# Mutating an antibody Fv against a GntR family regulator

The target was a GntR family transcriptional regulator from Lachnospiraceae, or possibly one domain of it. The site was a mostly helical surface, with a connecting loop and neighbouring strands.

Target sequence: MAVINYRDARPIYEQIADHYKQLILSGVMQEDEQMPSVRALAVELATNPNTIQKAYAELTREGFMYTVKGKGNFVAGNPNLMDRKKDELKNRLSEIRKEGAQLGIDMDALWAQTREDN

Starting Fv: VH: QVHLQQSGAELMKPGASVKISCKATGYTPEYNVTEWVKQRPGHGLEWLGEIFNHDGEIHYNEKFKGKATFTTDTSSNTAYMQLSSLTSEDSAVYYCSRNNDYPFMIYWGQGTSVTVSS VL: DIVMTQATPSIPVTPGESVSISCRSNKSVQTKNGDAMLYWFLQRPGQSPRLLIFRVSNRVSGVPDRFSGSGSGTAFTLRISRVEAADVGIYFCLQMTEDPSTFGAGTKLELK

Here is the predicted structure of the unmutated complex.
């Protein structure tokens, strides 16, 4: 799977930032894990080094990363990240309940079934 | 419409140090990468390294590590290169170049001639 | 380090001719994705280098379409059709795939 999709309407730096946001939110990348260097990632993705720098700046601004000058960039430990993950799950559950209700399904009964299948 | 203005020519004695400036004016994106290049007759163009202004990441060509030192001043949009312990082999024209937007090394300064006398 | 070789130091041309400038590396400059970080510059007498082609074949805005780049792996070519007097100068290739970035020694294009 390519990190960059040239047919995507989003700027390349946003696609890169979104990719790393998902790795962080999913737990694949963990707090204090070191990010690849800007130059190394630019070569890996065959893109302008400043495009990677812009992506990392966006991740930092949104609280996903922090910078230690002279040492690199690291995944941030941020309570707001867990709150964002909870909000995302809540929204997905809400959409599932809306879909089931439109079909006439008793969603409380359906939820109880998922627990019984343990 | 970025313009890179370098400091003027320098006549130096062996063993001294010199600091070359590279000031960007016009369209000046918040994030940039400054490349430094040396040109000597008979040796072509040599990449000295680069500095990233988001995290301060620096990559020196190992050949020039200890010879060249890069810094930036974000408030004045100026990059600097210091050459230490000058010898006649340091006599050259030095260029700065920028990676503002795509593509790589699109903007170049006018060059700074450094002459190291015997 | 990747060594970039431009075997021909000078090419004399007559305006209107087409020419090719070669750049070879001792090691592949392809990235894992298969793209090459290979660039072409022109330096006119008394001027700073100017970027013409980025990542093998992409022309910088404002560069005439008579300039084209091609190649892969270790062998790359800059082709100039219908050479004009303004095209004289020294052409350099650059690779950025490996640190340090390295330039070819240059190929001078001269009018006969």
């Amino acid at each position: 799977m390519a990190v960059i999709n040239y047919r995507d309407a989003r700027p390349i730096y946003e696609q890169i930032a979104d990719h790393y946001k998902q790795l962080i939110l999913s737990g694949v990348m963990q707090e204090d894990e070191q990010m690849p260097s800007v130059r190394a990632l630019a070569v890996e993705l065959a893109t302008n080094p400043n495009t990677i720098q812009k992506a990392y700046a966006e991740l930092t601004r949104e609280g996903f990363m922090y910078t230690v000058k002279g040492k690199g960039n690291f995944v941030a430990g941020n309570p707001n990240l867990m709150d964002r993950k909870k909000d995302e799950l809540k929204n997905r559950l809400s959409e599932i309940r809306k879909e089931g209700a439109q079909l006439g399904i008793d969603m409380d009964a359906l939820w109880a079934q998922t627990r019984e299948d343990n | 419409q970025v313009h890179l203005q370098q400091s003027g020519a320098e006549l130096m004695k062996p063993g001294a140090s010199v600091k070359i400036s590279c000031k960007a004016t016009g369209y000046t994106p918040e994030y940039n990468v400054t490349e430094w290049v040396k040109q000597r007759p008979g040796h072509g163009l040599e990449w000295l390294g680069e500095i990233f202004n988001h995290d301060g990441e620096i990559h020196y060509n190992e050949k020039f590590k200890g010879k060249a030192t890069f810094t930036t001043d974000t408030s004045s949009n100026t990059a600097y290169m210091q050459l230490s312990s000058l010898t006649s082999e340091d006599s050259a024209v030095y260029y700065c170049s920028r990676n503002n937007d795509y593509p790589f090394m699109i903007y170049w300064g006018q060059g700074t001639s450094v002459t190291v006398s015997s | 380090d990747i060594v970039m070789t431009q075997a021909t130091p000078s090419i004399p041309v007559t305006p209107g001719e087409s020419v090719s400038i070669s750049c070879r590396s001792n090691k592949s400059v392809q990235t894992k994705n298969g793209d090459a970080m290979l660039y072409w510059f022109l330096q006119r007498p008394g001027q700073s280098p100017r970027l013409l082609i980025f990542r093998v074949s992409n022309r910088v805005s404002g560069v005439p379409d008579r300039f084209s780049g091609s190649g892969s792996g270790t062998a790359f070519t800059l082709r100039i059709s219908r050479v004009e007097a303004a095209d004289v100068g020294i052409y350099f290739c650059l690779q950025m795939t490996e640190d340090p970035s390295t330039f070819g020694a240059g190929t001078k294009l001269e009018l006969k």

Residues are numbered sequentially along each chain, without an antibody numbering scheme. All structures and binding effects were computed, and none was measured. Each mutant was compared with the reference, the best design up to that point.

## 1. Light M96I

Light M96, in CDR-L3, made a backbone hydrogen bond to target R39. Isoleucine was predicted to be harmful and was not kept. The mutant could not be placed reliably, so one can only speculate that a β-branched side chain suited this loop poorly.

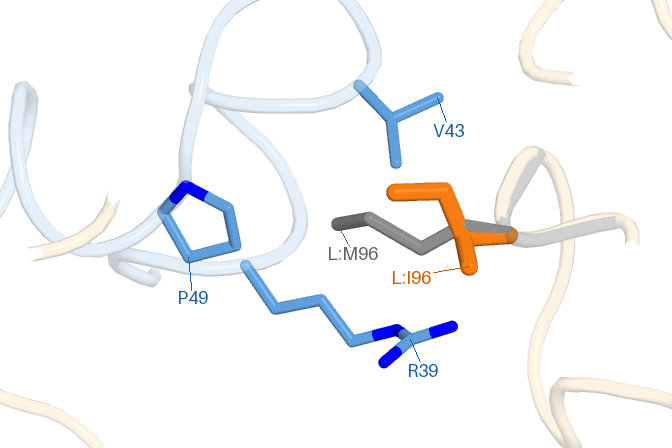
Light M96I, overlaid on the earlier pose near target R39, V43 and P49, with the old side chain gray, the new one orange and target residues blue. Throughout, dashed lines are the polar contacts of just the one model drawn; the description keeps to bonds found in a majority of the models.

## 2. Heavy D55N and light T97A

Heavy D55, in CDR-H2, hydrogen-bonded to target N73, while light T97, in CDR-L3, grazed target V43. The pair was expected to reduce affinity and was dropped. The binding geometry was too uncertain to blame either mutation.

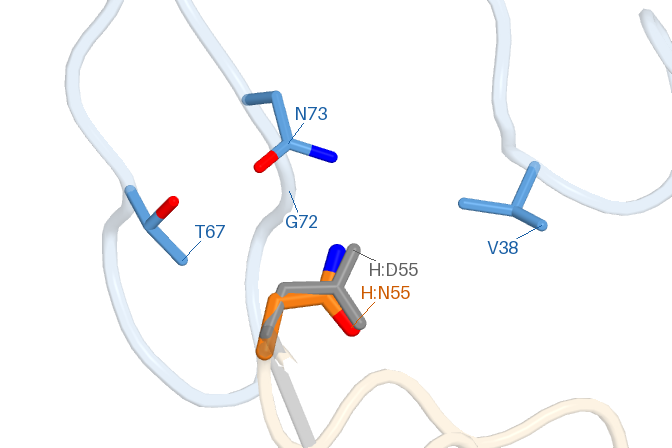
Heavy D55N near target V38, T67, G72 and N73.

## 3. Heavy D55F and heavy P103G

Heavy D55 still had its bond to target N73, and heavy P103, in CDR-H3, had no stable contact. This mutant was expected to enhance affinity greatly and became the reference. Heavy F55 lay against target Q53, Y56, A57, M65 and N73, taking over from heavy H54 at Y56 and A57, while heavy G103 only skimmed target N48. Covering this partly hydrophobic patch probably mattered, although glycine could also have helped by loosening its loop.

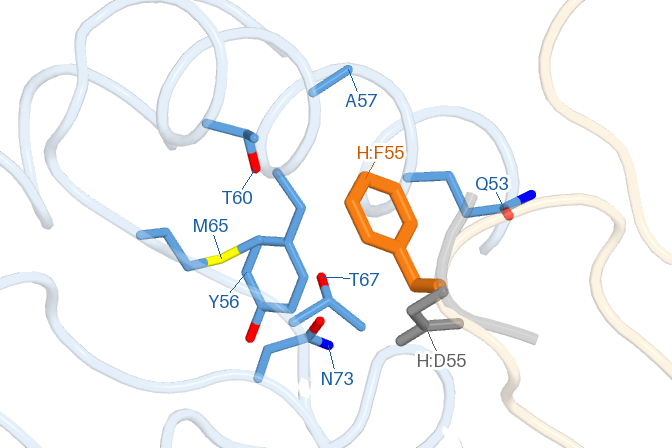
Heavy D55F with target Q53, Y56, A57, M65 and N73.

## 4. Heavy Y31W and heavy Y102F

Heavy Y31, in CDR-H1, rested on target Q53, K54 and A57; heavy Y102, in CDR-H3, brushed target N48. Together the mutations were predicted to be harmful, and neither was retained. Heavy W31 lost target K54, while heavy F102 stayed marginal. The larger ring may have fitted the helix less well, but the effects were not separated.

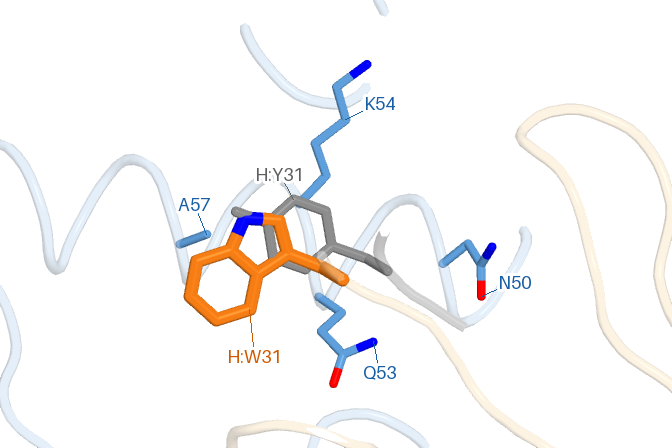
Heavy Y31W with target Q53, K54 and A57.

## 5. Light P100S

Light P100, in CDR-L3, was only just in contact with target R39. Serine was predicted to be helpful, making this the new reference. The backbones of light S100 and T97 now hydrogen-bonded to target R39, although light M96 lost its own bond and light N33 lost one to target E44. Removing the proline ring probably let the loop settle around the arginine.

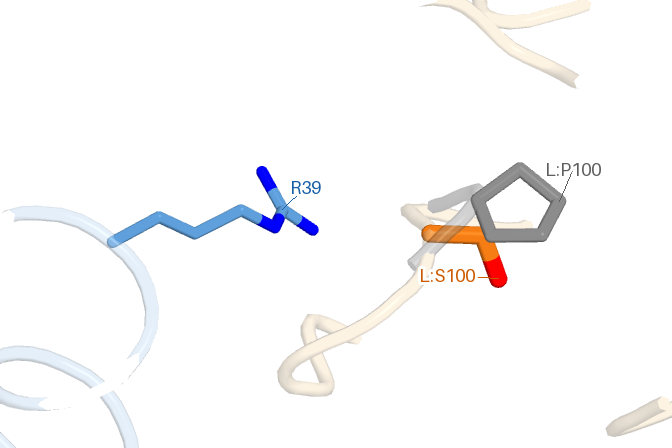
Light P100S beside target R39.

## 6. Heavy V33T and heavy F104W

Heavy V33, in CDR-H1, lightly touched target P49 and N50, and heavy F104, in CDR-H3, just reached P49. The combination was expected to reduce affinity and was discarded. Heavy T33 hydrogen-bonded to target N50 and heavy W104 packed against P49, but heavy N99 lost its bond to target N48. The additions may have disturbed CDR-H3.

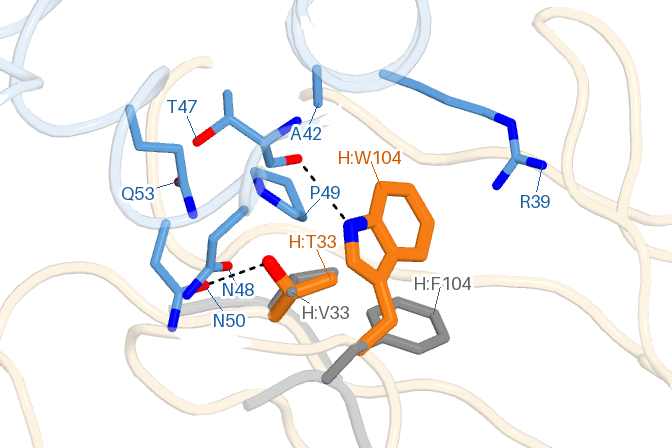
Heavy V33T and F104W around target N48, P49 and N50.

## 7. Heavy F55D

This reversion removed the ring covering target Q53, Y56, A57, M65 and N73. It was predicted to be harmful, so phenylalanine stayed. Heavy D55 bonded to target N73 and, backbone to backbone, to G70, but these polar contacts apparently could not replace the packing. This isolated a benefit of heavy F55, without showing that it explained the whole gain in mutant 3.

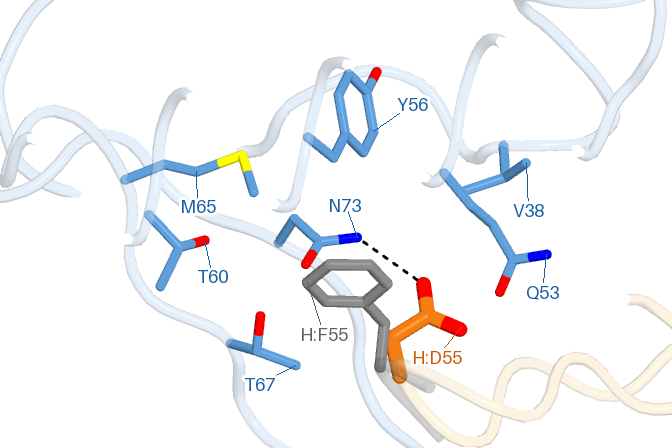
Heavy F55D with target Q53, Y56, M65 and N73.

## 8. Light T97S

Light T97 bonded to target R39 through its backbone. Serine was predicted to be harmless, but with no clear gain it was not adopted. The bond survived, as suits an interaction that needs no side-chain methyl group.

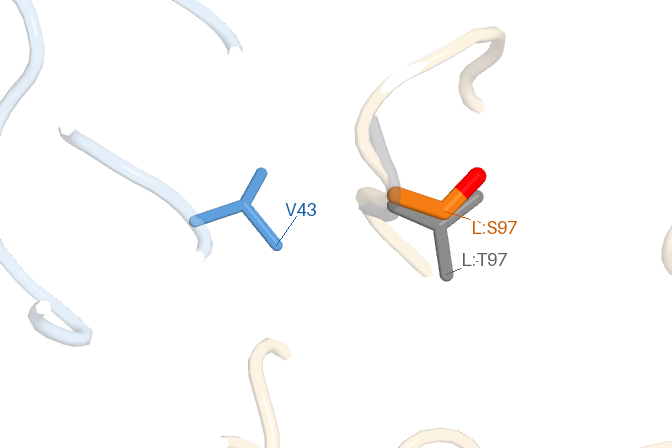
Light T97S near target V43.

## 9. Light N33F

Light N33, in CDR-L1, had only glancing contact with target E44 and L45. Expected affinity was essentially unchanged, and the reference stood. Light F33 packed against both and made a backbone bond with E44, while light R55 lost contact with target A46. The gains and the loss may have cancelled.

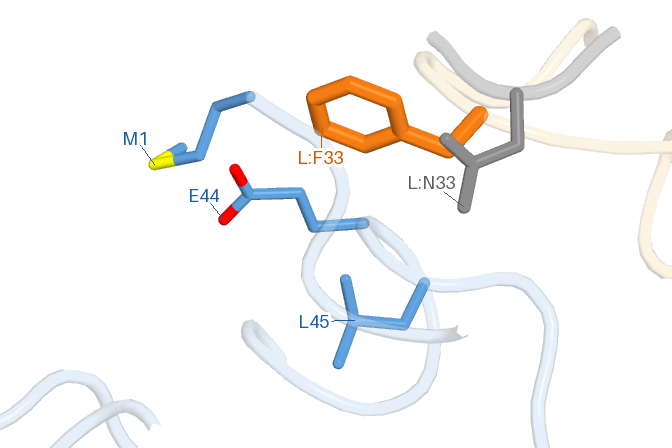
Light N33F with target E44 and L45.

## 10. Heavy Y27Q

Heavy Y27 made no consistent contact with the target. Glutamine was expected to reduce affinity and was rejected. It made no lasting contact either, so the interface offered no explanation; the tyrosine may have supported the shape of CDR-H1.

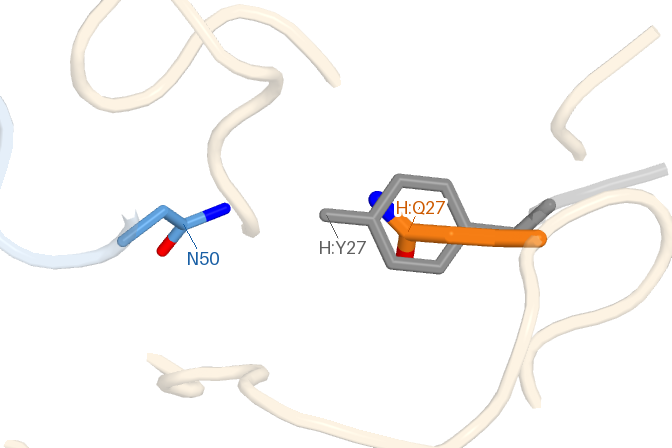
Heavy Y27Q near target N50.

## 11. Heavy N32D and heavy F55Y

Heavy N32, in CDR-H1, made a backbone bond to target Q53, and heavy F55 filled the neighbouring patch. The pair was predicted to be very harmful and went no further. Heavy D32 kept its bond, but heavy Y55 exchanged target A57, M65 and N73 for T67. Bonds from heavy H54 to target Q53, and from heavy N99 and D101 to target N48, disappeared. The added hydroxyl, the new charge or both may have shifted the loops.

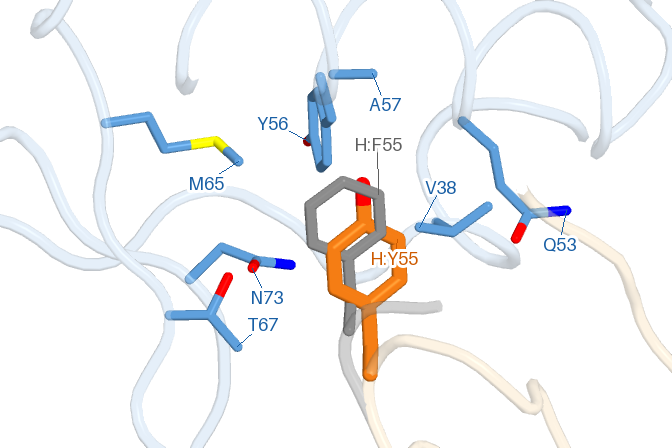
Heavy F55Y with target Q53, Y56, M65 and T67.

## 12. Light M96W

Light M96 now lay against target R39 and V43. Tryptophan was predicted to be neutral and was not carried forward. It kept both contacts and also reached target P49. Bulk alone therefore seemed an unlikely explanation for the isoleucine result, although the reference had changed since then.

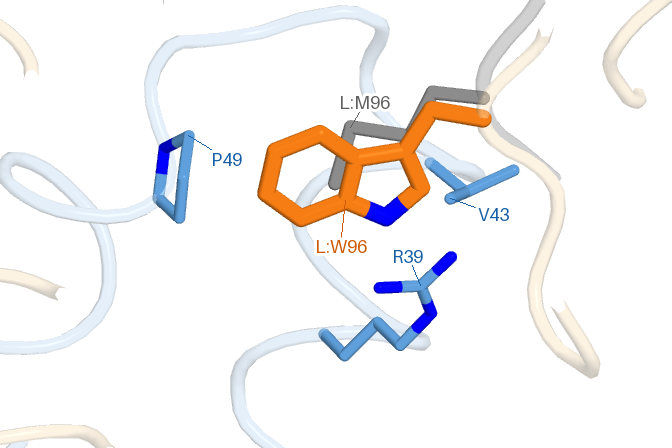
Light M96W with target R39, V43 and P49.

## 13. Heavy D101N

Heavy D101, in CDR-H3, made a backbone bond to target N48. The mutation was expected to leave affinity about the same, and aspartate remained. Heavy N101 only brushed N48, suggesting that neither this bond nor the charge was essential.

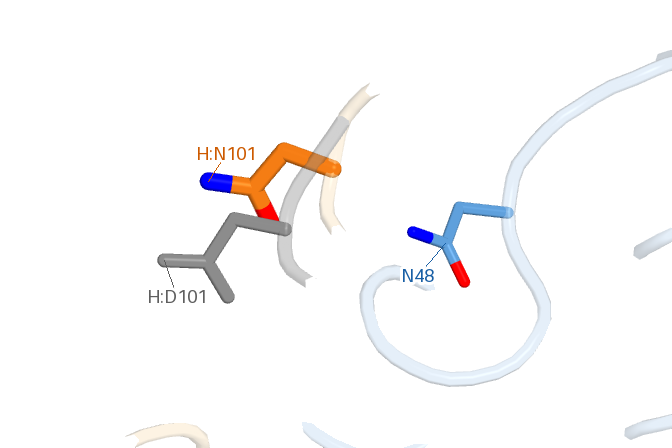
Heavy D101N beside target N48.

## 14. Heavy Y31F and heavy F55E

Both original rings packed against target Q53 and A57, with heavy Y31 also reaching K54, and heavy F55 reaching Y56, M65 and N73. A reduction in affinity was expected, and the mutant was set aside. Heavy F31 kept its packing and added a backbone bond to target N50, whereas heavy E55 retained only Q53. Glutamate was the likelier cause, consistent with mutant 7, though it was not tested alone.

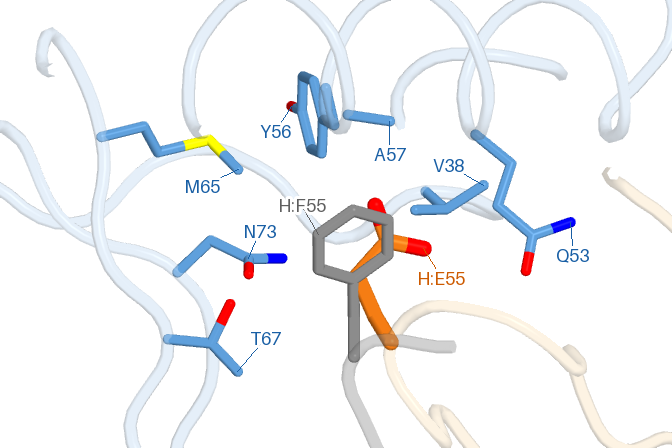
Heavy F55E with target Q53, Y56, A57 and M65.

## 15. Light D35W

Light D35, in CDR-L1, scarcely met target A46. Tryptophan was predicted to be harmless without being helpful, and was left out. It packed against A46 while light T31 moved from there to target V43, so contacts seemed mostly redistributed.

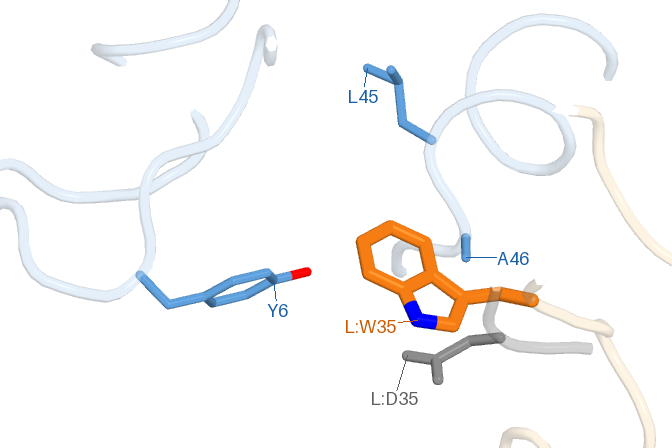
Light D35W near target Y6, L45 and A46.

## 16. Light K32S

Light K32, in CDR-L1, sat at the fringe of target E44. No real change in affinity was predicted, and lysine stayed. Serine was just as peripheral, suggesting that the opposite charges had contributed little.

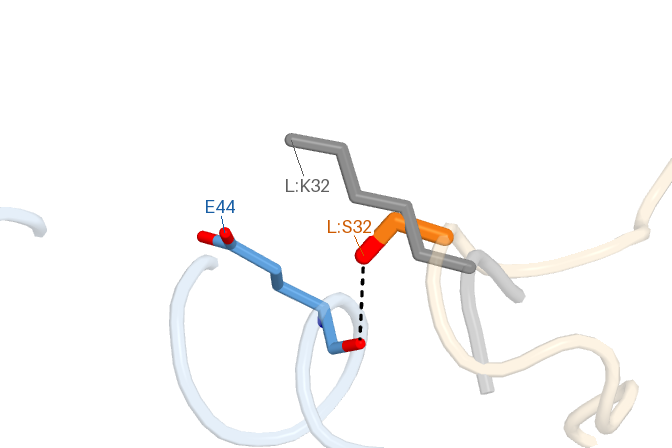
Light K32S near target E44.

## 17. Heavy H54Y and light N33I

Heavy H54, in CDR-H2, bonded through its backbone to target Q53, and light N33 grazed target E44 and L45. The pair was predicted to be neutral and did not replace the reference. Heavy Y54 kept the bond and reached target A57, while light I33 packed against target L45 and A46. As in mutant 9, extra packing at this edge seemed to bring little.

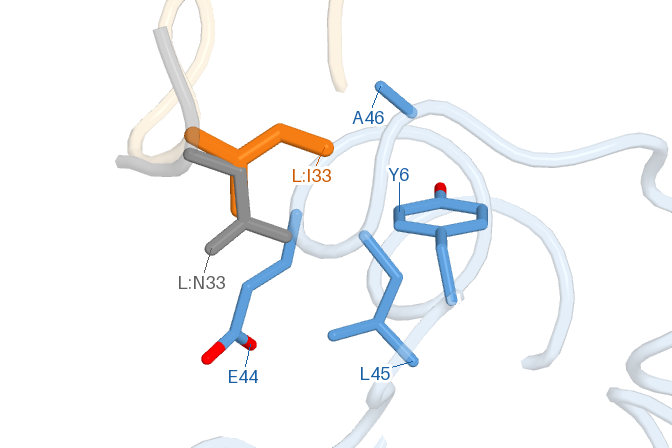
Light N33I with target E44, L45 and A46.

## What the predictions favor

The best design was mutant 5, carrying heavy D55F, heavy P103G and light P100S. Its interface was modelled with confidence, and its expected affinity was far above that of the starting Fv.

Final Fv: VH: QVHLQQSGAELMKPGASVKISCKATGYTPEYNVTEWVKQRPGHGLEWLGEIFNHFGEIHYNEKFKGKATFTTDTSSNTAYMQLSSLTSEDSAVYYCSRNNDYGFMIYWGQGTSVTVSS VL: DIVMTQATPSIPVTPGESVSISCRSNKSVQTKNGDAMLYWFLQRPGQSPRLLIFRVSNRVSGVPDRFSGSGSGTAFTLRISRVEAADVGIYFCLQMTEDSSTFGAGTKLELK

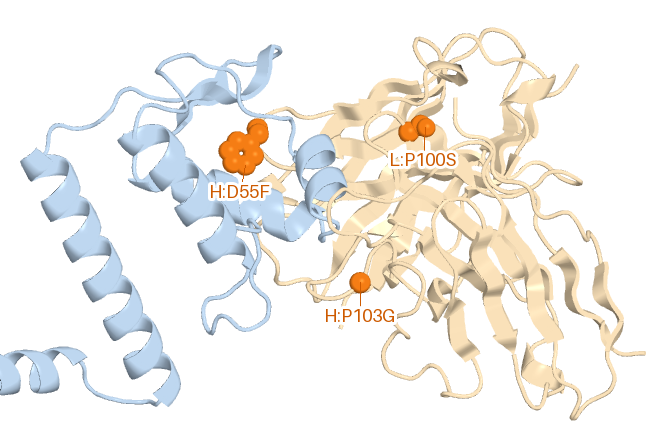
The final complex, with the target pale blue, the Fv pale orange and side chains that differ from the start as orange spheres.

The predictions favored phenylalanine at heavy 55, over the target patch around Y56, A57 and M65. Aromatic heavy Y31 and F52 flanked target Q53, which also bonded to the backbones of heavy N32 and H54.

Target R39 was the other focus. It formed a salt bridge with acidic heavy E50, packed against heavy W47 and H59, and hydrogen-bonded to light T97, E98, S100 and S101, mostly through their backbones. Serine was favored over proline at light 100, and light 96 accepted methionine or tryptophan. Heavy CDR-H3 held target N48, and both mutants that lost the bond from heavy N99 fared worse.

The predictions argued against aspartate at heavy 55, isoleucine at light 96 and glutamine at heavy 27. Glutamate or tyrosine at heavy 55 and tryptophan at heavy 31 were also suspect, though tested only in pairs. Larger hydrophobic side chains in CDR-L1 added contacts around target E44 to A46 without a predicted gain in affinity.